# Mutating a nanobody against an ASCH domain-containing protein

The target, an ASCH domain-containing protein from Flavobacteriales: MKVLTLQIKRHFLEQILSGEKTDEFRDILPKNEKKYCKIVLHEDDNTYEVTEVVKYDAIRFFNGYKTDRPEVLIEIKNAFVDFEVDEEGVIEWEMEDGTIYPICCMVYQLGKVLERKNI

The starting binder, a 120-residue nanobody: EVQLVESGGGVVQPGRSLRLSCAASGFTFSDYYMHWVRQAPGKGLEWIGWIYDGVSIAYNPSLKSLVTISRDDSTNTLYLQMNSLRAEDTAIYYCARRAEGGRHFILDYWGKGTLVTVSS

This is the structural model for those sequences.
């Protein structure tokens, strides 16, 4: 089982446990792209293609860094990249170093809680 | 209570520079992505950029050459430096906080804005 480990604030962890929060969103940036996926720009028509989504079976959420920190392991039902679009296509932003990158996030659709500790 | 208060707006001549400030209170400022957004008269909102820390900064590509975003977590202050101002830069400039756990442009708290007028 491949597990993605993430930090999360207690409020959102409580929403996951109550069922109020069914999706988890994580910004995709140039520096963290390979943790989540592979995105290719096709310069001939300025379109973006997601060529790989890294397959995780579950997310292990931690709230904080103490040894007795709240912890939840939760199933991933589905995972995909979501792009911000307007009438002209995918919206982009420019990094401090000049890199042009699409505005997008990783979406994890959450399933059943597999483990919970200290919460 | 969360508060964001912009300052530094005013009337400036074309070609001049202006630095806007946003004083934040009521939350742990260093934990949040902070945004600048502007609205020109009769127009929709235009996103300027965001900052999380000194290396996680992004800009609207059409504005990057004109603006610099910075923050000082010791004084809970967000900054927007604007250079070579033109008449089309006349707008209300807003400071906004990105909502936690949501998509990239869900902004949960906004300042009242500060008006910048670029006029001869």
């Amino acid at each position: 089982m491949k597990v993605l480990t993430l930090q999360i604030k207690r409020h959102f962890l409580e929403q996951i446990l109550s069922g109020e929060k069914t999706d988890e969103f994580r910004d995709i940036l140039p520096k963290n792209e390979k943790k989540y996926c592979k995105i290719v720009l096709h310069e001939d028509d300025n379109t973006y293609e997601v060529t790989e989504v890294v397959k995780y079976d579950a997310i292990r959420f931690f709230n904080g860094y103490k040894t007795d920190r709240p912890e939840v392991l939760i199933e991933i039902k589905n995972a995909f990249v979501d792009f911000e679009v307007d009438e002209e296509g995918v919206i982009e932003w420019e990094m401090e170093d000049g890199t042009i990158y699409p505005i997008c996030c990783m979406v994890y659709q959450l399933g059943k809680v597999l483990e919970r500790k200290n919460i | 209570e969360v508060q964001l208060v912009e300052s530094g707006g005013g009337v400036v001549q074309p070609g001049r520079s202006l630095r806007l400030s946003c004083a934040a209170s009521g939350f742990t400022f260093s934990d949040y992505y902070m945004h600048w957004v502007r609205q020109a008269p009769g127009k929709g909102l235009e996103w300027i950029g965001w900052i999380y820390d000194g290396v996680s900064i992004a800009y609207n590509p059409s504005l990057k050459s004109l603006v610099t975003i910075s923050r000082d977590d010791s004084t809970n202050t967000l900054y927007l430096q604007m250079n070579s101002l033109r008449a089309e830069d006349t707008a209300i400039y807003y400071c906004a906080r990105r909502a936690e756990g949501g998509r990239h442009f869900i902004l949960d708290y906004w300042g009242k804005g500060t008006l910048v007028t670029v006029s001869s």

The site lies largely on the target's strands and loops. It mixes nonpolar side chains (Phe25, Trp93, Ile103, Cys105) with acids (Asp27, Asp82, Glu84, Glu94, Glu96) and the basic Lys9. All structures and binding outcomes here are computed predictions rather than measurements.

Numbering runs sequentially along each chain, without an antibody scheme. Residues below belong to the binder unless labelled as the target's. Each trial modifies, and is compared with, the incumbent: the best design so far.

## Trial 1: I57T

Q: Which direction does binding move with I57T?

A: Downward, by prediction. Ile57 in CDR2 rests against target Glu96, and their backbones share a hydrogen bond. Threonine replaces both contacts with a different hydrogen bond to that residue, apparently a poor trade.

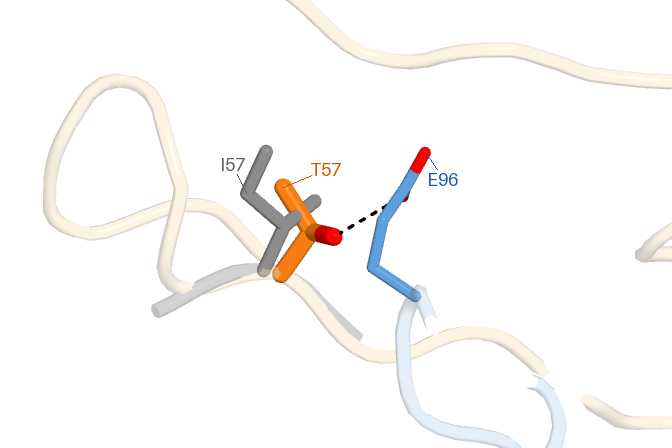
I57T beside target Glu96, with the old side chain gray, the new one orange and the target blue. Each close-up shows one of several predicted models, with close polar atoms joined by dashes; some don't hold up in repeat predictions, and the text doesn't count them.

## Trial 2: Y33V and I57L

Q: Y33V with I57L would impair recognition of the target. True?

A: True, recognition is predicted to suffer. In CDR1, valine gives up Tyr33's faint contact with target Asp27. Leu57 still leans on target Glu96 but lacks the backbone hydrogen bond. His104 gains contacts with target Asp27 and Trp93, seemingly too little compensation. Either mutation could be responsible.

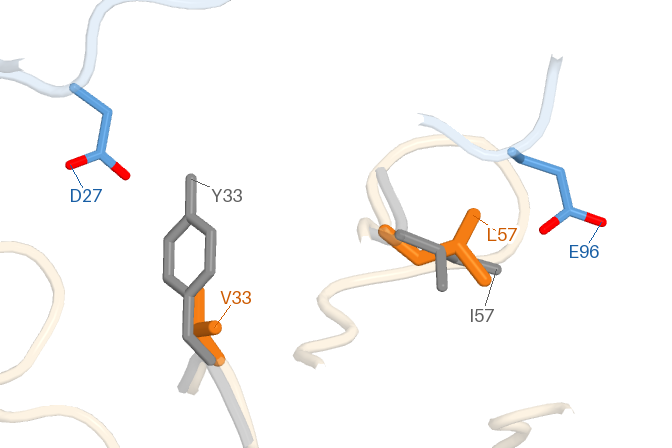
I57L and Y33V with target Asp27 and Glu96.

## Trial 3: Y59R

Q: How would Y59R change the binder's engagement with the target?

A: It weakens modelled engagement. This CDR2 position keeps its backbone hydrogen bond to target Glu94 and adds a salt bridge. However, framework Pro61 loses contact with target Glu94, and Lys64 with target Glu96. The new charge pair may cost more in disturbed neighbours than it earns.

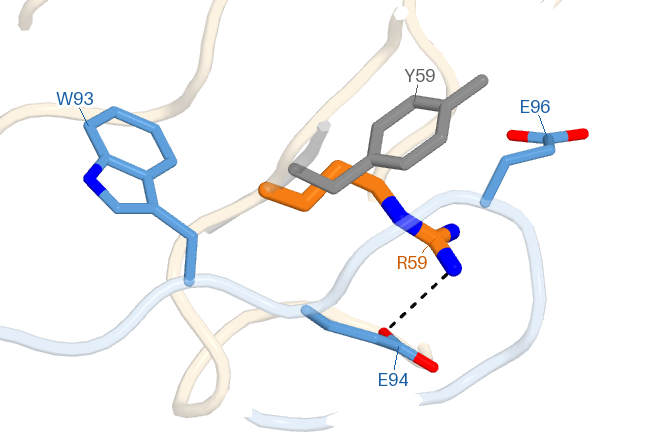
Y59R with target Trp93, Glu94 and Glu96.

## Trial 4: A58G

Q: Suppose A58G were present. Would the nanobody become a poorer binder?

A: No, a far better one in the prediction, and A58G is carried forward. Ala58 in CDR2 presses against target Trp93, which glycine only grazes. Trp47 and Trp50 now reach target Ile103, and His104 hydrogen-bonds to target Asp27, although Trp50 leaves target Leu29 and Ile57 loses its backbone bond. Removing the methyl group plausibly lets the surfaces settle into a closer fit.

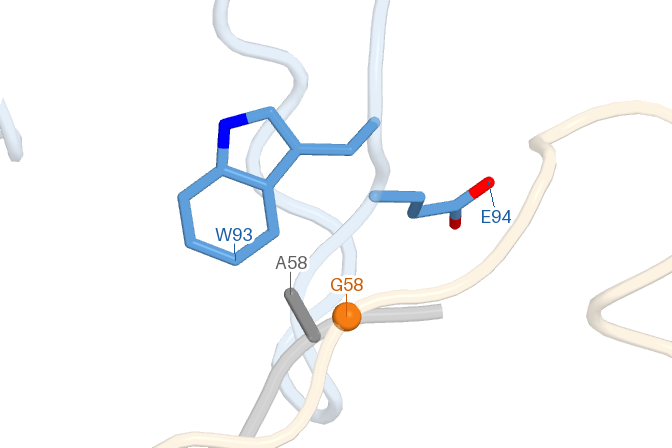
A58G beside target Trp93 and Glu94.

## Trial 5: Y52N and F105L

Q: Is the variant with Y52N and F105L expected to keep, gain or lose binding?

A: It is expected to lose binding. Position 52 in CDR2 has no stable target contact either way, and Leu105 in CDR3 meets target Glu84 and Ile103 as phenylalanine does. Elsewhere, Tyr33 gains a hydrogen bond to target Asp27, while Trp50 shifts from target Ile103 back to target Leu29. That shift may matter, but cannot be assigned to either mutation.

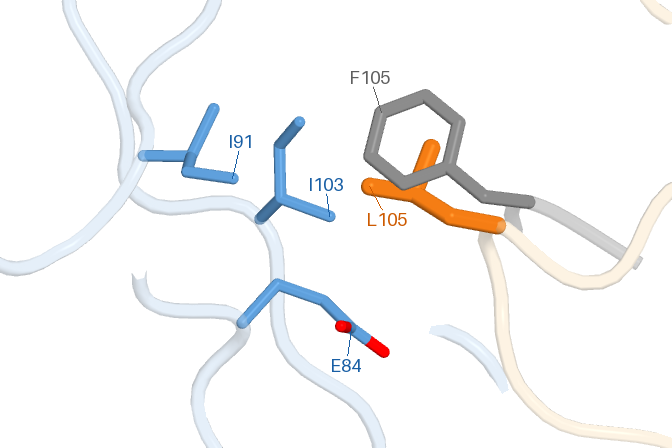
F105L with target Glu84, Ile91 and Ile103.

## Trial 6: I57K and H104G

Q: Is I57K with H104G a gain or a loss for binding?

A: A large predicted loss. Lys57 adds a salt bridge to target Glu96. In CDR3, however, glycine forfeits His104's hydrogen bond to target Asp27 and its close fit against target Ile103, Cys104 and Cys105. Trp50 also leaves target Ile103. An emptier, more flexible loop is a plausible cause, though neither mutation is tested alone here.

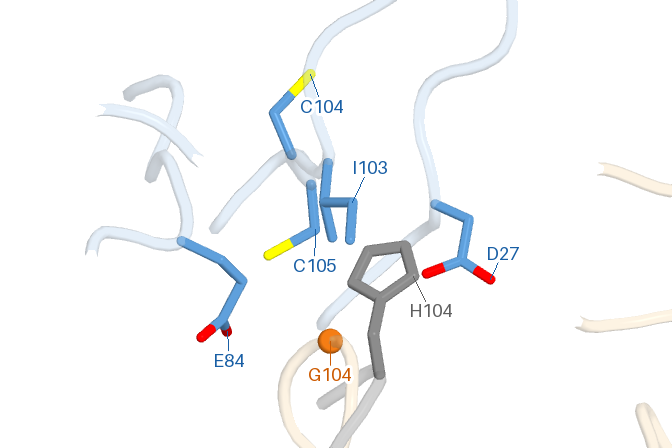
H104G with target Asp27, Glu84, Ile103, Cys104 and Cys105.

## Trial 7: H104P and F105L

Q: Which way does binding move with H104P and F105L?

A: Upward, as computed, so both join A58G in the incumbent. Proline gives up histidine's contacts with target Asp27 and Cys104 but stays against target Ile103 and Cys105. Leu105 keeps phenylalanine's partners. With no new contacts to explain the gain, one possibility is that proline's ring holds CDR3 in a suitable shape, though this trial cannot divide the credit.

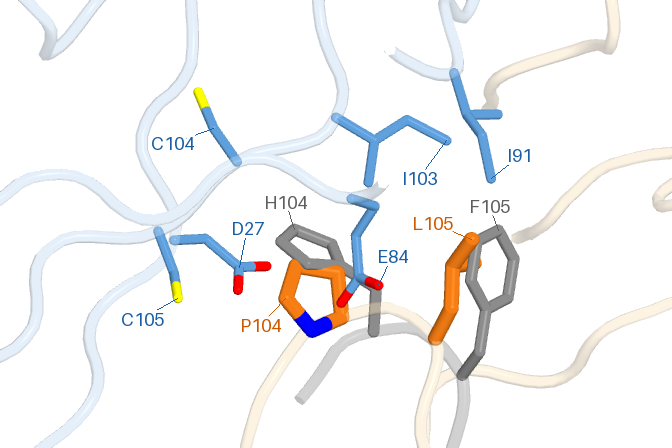
H104P and F105L with target Asp27, Glu84, Ile91, Ile103, Cys104 and Cys105.

## Trial 8: S56D and R98K

Q: S56D with R98K would impair recognition. True?

A: True, according to the prediction. Asp56 in CDR2 forms a salt bridge with target Lys31, where serine has no lasting contact. Lys98 in CDR3 retains arginine's bridge to target Asp27. Pro104 touches more of the target, while Arg103 loses target Cys105. These contacts alone do not explain the decline.

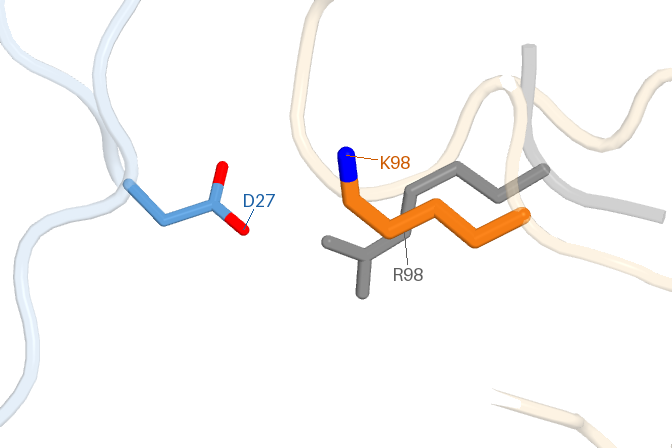
R98K beside target Asp27.

## Trial 9: S56D

Q: How would S56D alone change engagement?

A: It leaves predicted engagement about the same, and the incumbent stays. This time Asp56 merely brushes target Leu29, without bridging to target Lys31. That salt bridge thus seems unreliable, and suspicion for the previous loss falls on R98K.

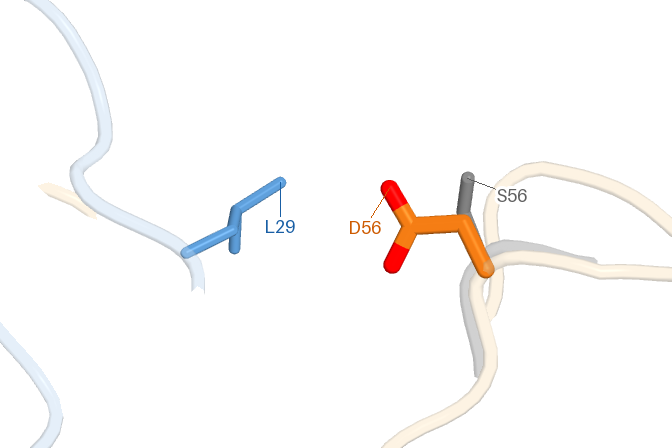
S56D beside target Leu29.

## Trial 10: Y33H and G54D

Q: Suppose Y33H and G54D were present. Would this be a poorer binder?

A: No, it is modelled as about as good, and neither mutation is kept. Position 33 only skims target Asp27, and position 54 in CDR2 only skims target Glu96, both before and after. Such marginal contacts probably contribute little.

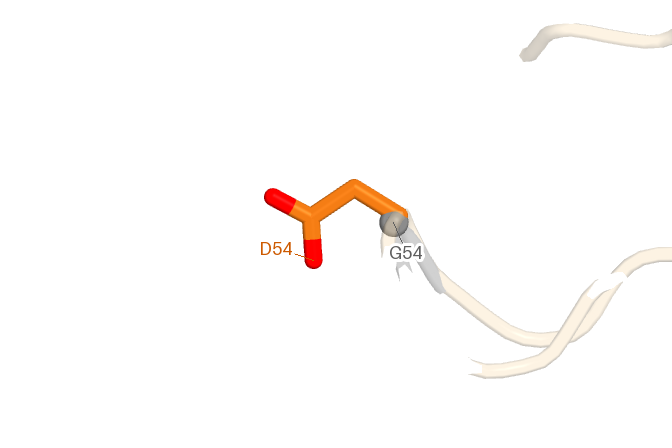
G54D, with no target residue close enough to draw.

## Trial 11: G54D and A99P

Q: Should the variant with G54D and A99P keep, gain or lose binding?

A: It is expected to keep it, leaving the incumbent in place. Asp54 again makes only glancing contact with target Glu96, and position 99 in CDR3 has no consistent partner as alanine or proline. Arg103 loses contact with target Cys105, which suggests that this contact is dispensable.

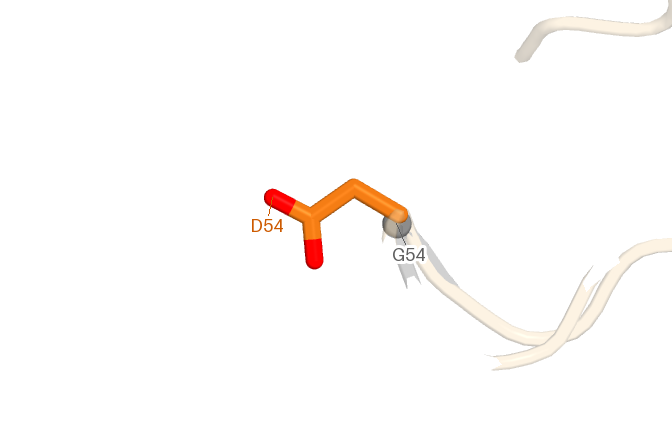
G54D, with no target residue within drawing range.

## Trial 12: R98K

Q: Is R98K by itself a gain or a loss for binding?

A: A computed loss. The salt bridge to target Asp27 survives, Ser56 and Pro104 gain contacts, and Arg103 slips off target Cys105, as it does harmlessly in trial 11. Arginine's longer reach and flat, hydrogen-bond-rich tip may suit the aspartate better than lysine's single amine.

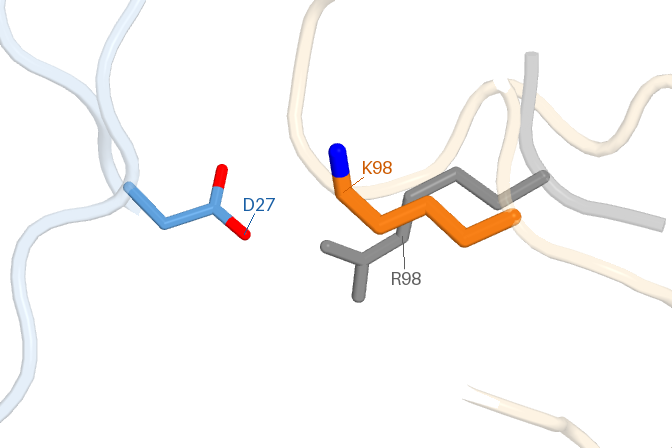
R98K with target Asp27.

## Trial 13: L105Y

Q: In which direction does L105Y move binding?

A: Sharply downward, by prediction. Tyrosine keeps leucine's contact with target Ile103 but loses target Glu84. Trp50 and Pro104 both come away from target Ile103, though the Gly101 backbone gains a hydrogen bond to target Lys21. The hydroxyl-bearing ring appears to unsettle this largely nonpolar cluster.

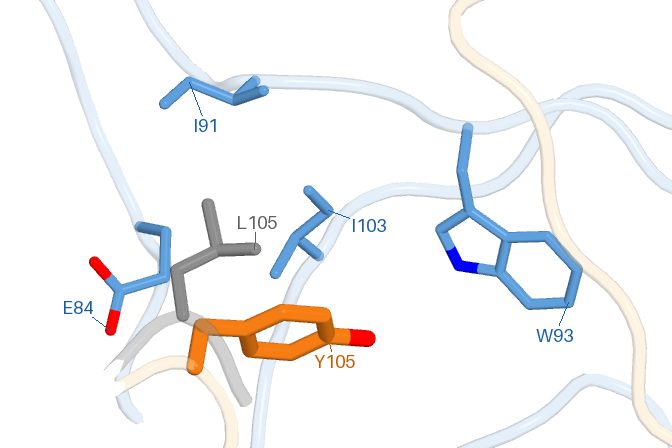
L105Y with target Glu84, Ile91, Trp93 and Ile103.

## Trial 14: L105H

Q: L105H would impair recognition of the target. True?

A: True, and the predicted impairment is severe. Like tyrosine, histidine touches target Ile103 but loses target Glu84, and Trp50 again parts from target Ile103. Because phenylalanine fits here in earlier incumbents, polarity is a likelier problem than the presence of a ring.

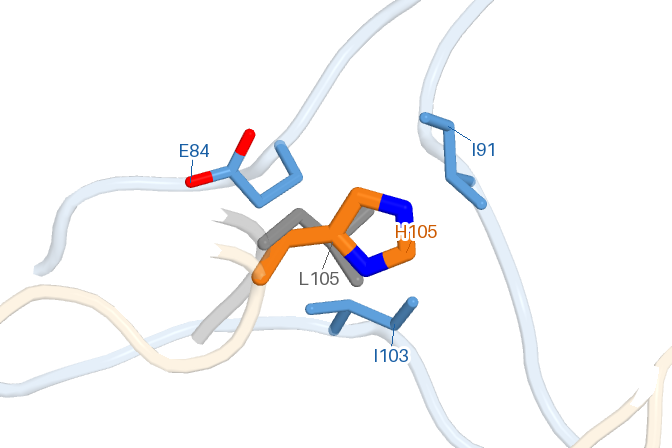
L105H with target Glu84, Ile91 and Ile103.

## Trial 15: W50F and Y59G

Q: How would W50F with Y59G change engagement?

A: It greatly weakens modelled engagement. Trp50 in CDR2 spans target Trp93 and Ile103, whereas the smaller phenylalanine reaches only the former. Gly59 keeps the backbone bond to target Glu94, but Lys64 loses its hold on target Glu96. Reduced nonpolar coverage and a looser backbone could both contribute.

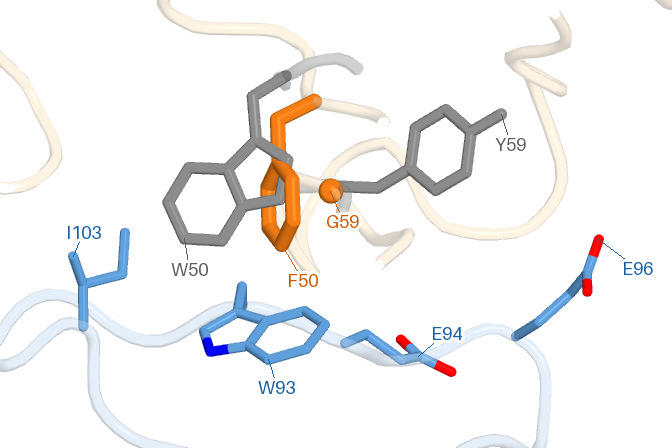
Y59G and W50F with target Trp93, Glu94, Glu96 and Ile103.

## Trial 16: P104G

Q: Suppose P104G were present. Would the nanobody bind more poorly?

A: Yes, it is predicted to. Glycine makes a backbone hydrogen bond to target Asp27 but surrenders proline's fit against target Ile103 and Cys105. Nonpolar contact and loop stiffness seem to be worth more here than that bond.

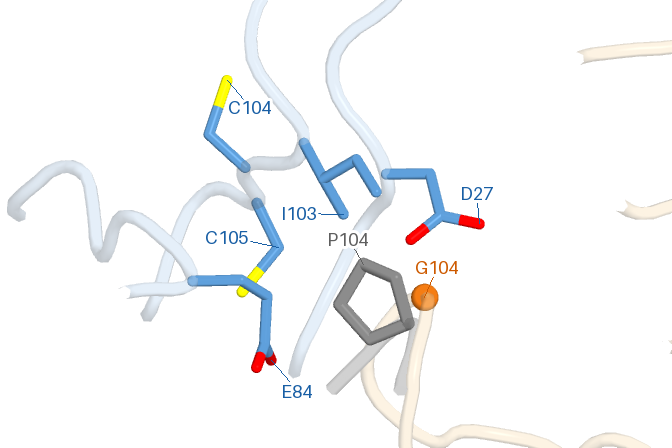
P104G with target Asp27, Glu84, Ile103, Cys104 and Cys105.

## Trial 17: I106D

Q: Is the I106D variant expected to keep, gain or lose binding?

A: It is expected to gain binding, and I106D enters the incumbent. Ile106 in CDR3 has no persistent target contact, while aspartate sits near target Glu84, where like charges should repel. That contact does not explain the gain; an indirect effect on loop shape is one possibility.

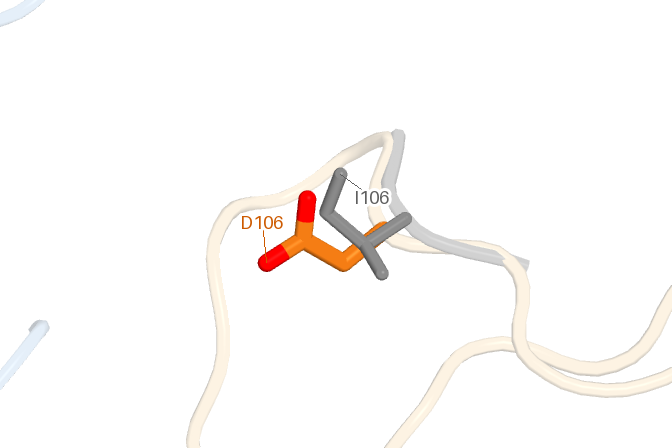
I106D, with no target residue near enough to draw.

## Trial 18: L105F

Q: Is L105F a gain or a loss for binding?

A: Seemingly neither in the computed comparison, so leucine stays. Both residues lie against target Glu84 and Ile103 and hydrogen-bond to the former through their backbone. Phenylalanine also reaches target Ile91, while Pro61 loses target Ile100 and Asp106 is no longer close to target Glu84. The tie hints that H104P drives the gain in trial 7, although the background differs.

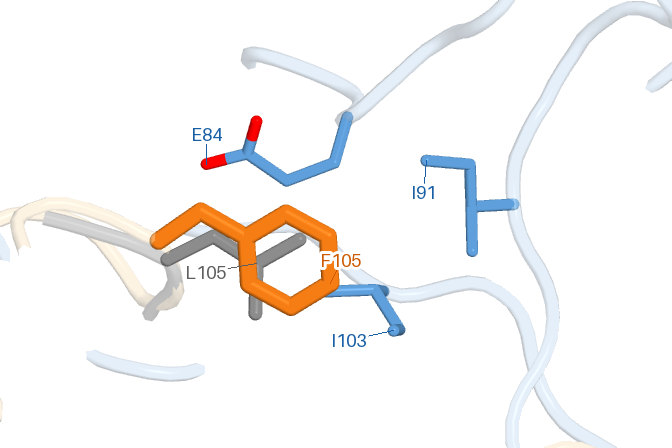
L105F with target Glu84, Ile91 and Ile103.

## Trial 19: R103A

Q: Which direction does binding move with R103A?

A: Steeply downward, as modelled. Arg103 in CDR3 forms a salt bridge with target Asp82 and lies along target Phe25 and Cys105. Alanine retains only the phenylalanine contact. Trp47 and Trp50 also lose target Ile103, and Leu105 its backbone bond, despite new contacts elsewhere. Arginine probably anchors the loop and thereby helps position the wider interface.

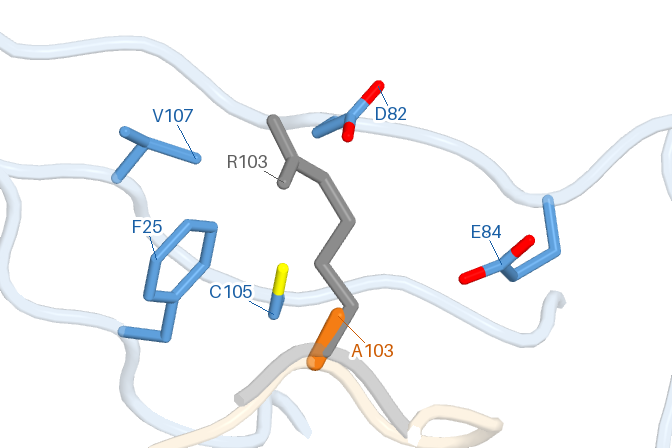
R103A with target Phe25, Asp82, Glu84, Cys105 and Val107.

## The final design: A58G, H104P, F105L and I106D

The best design overall comes from trial 17 and is predicted to bind far better than the start, with a confidently modelled interface.

Its sequence: EVQLVESGGGVVQPGRSLRLSCAASGFTFSDYYMHWVRQAPGKGLEWIGWIYDGVSIGYNPSLKSLVTISRDDSTNTLYLQMNSLRAEDTAIYYCARRAEGGRPLDLDYWGKGTLVTVSS

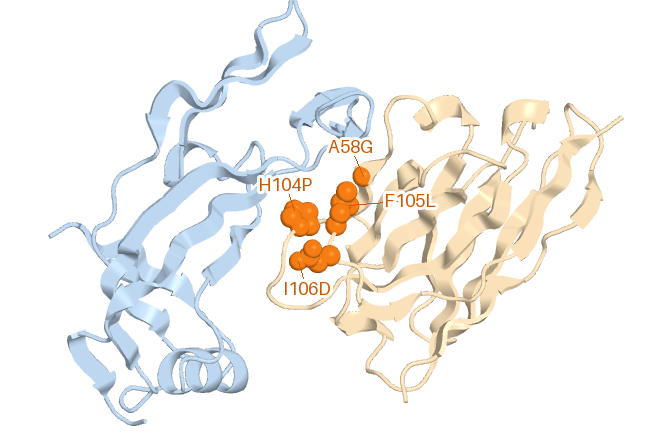
The final complex, with the target pale blue, the binder pale orange and side chains that differ from the start as orange spheres.

## What this target wants from a binder

The predictions favor a nonpolar cluster around target Trp93 and Ile103. Binder Trp47 and Trp50 span both, apparently helped by the small glycine at 58. CDR3 completes the cluster with proline at 104 and leucine or phenylalanine at 105.

Around it, they favor arginines at binder positions 98 and 103, paired with target Asp27 and Asp82. Binder Ile57, the Tyr59 backbone, Pro61 and Lys64 hold the target's stretch from Glu92 to Glu96, and binder Glu100 pairs with target Lys9, although binder positions 47, 61, 64 and 100 are never varied. Aspartate is favored over isoleucine at 106, for unclear reasons.

The predictions argue against polar rings at binder position 105, glycine at 104, alanine at 103, lysine at 98, threonine at 57, arginine at 59, and W50F combined with Y59G. They give little support to adding a salt bridge or hydrogen bond at the expense of existing close packing.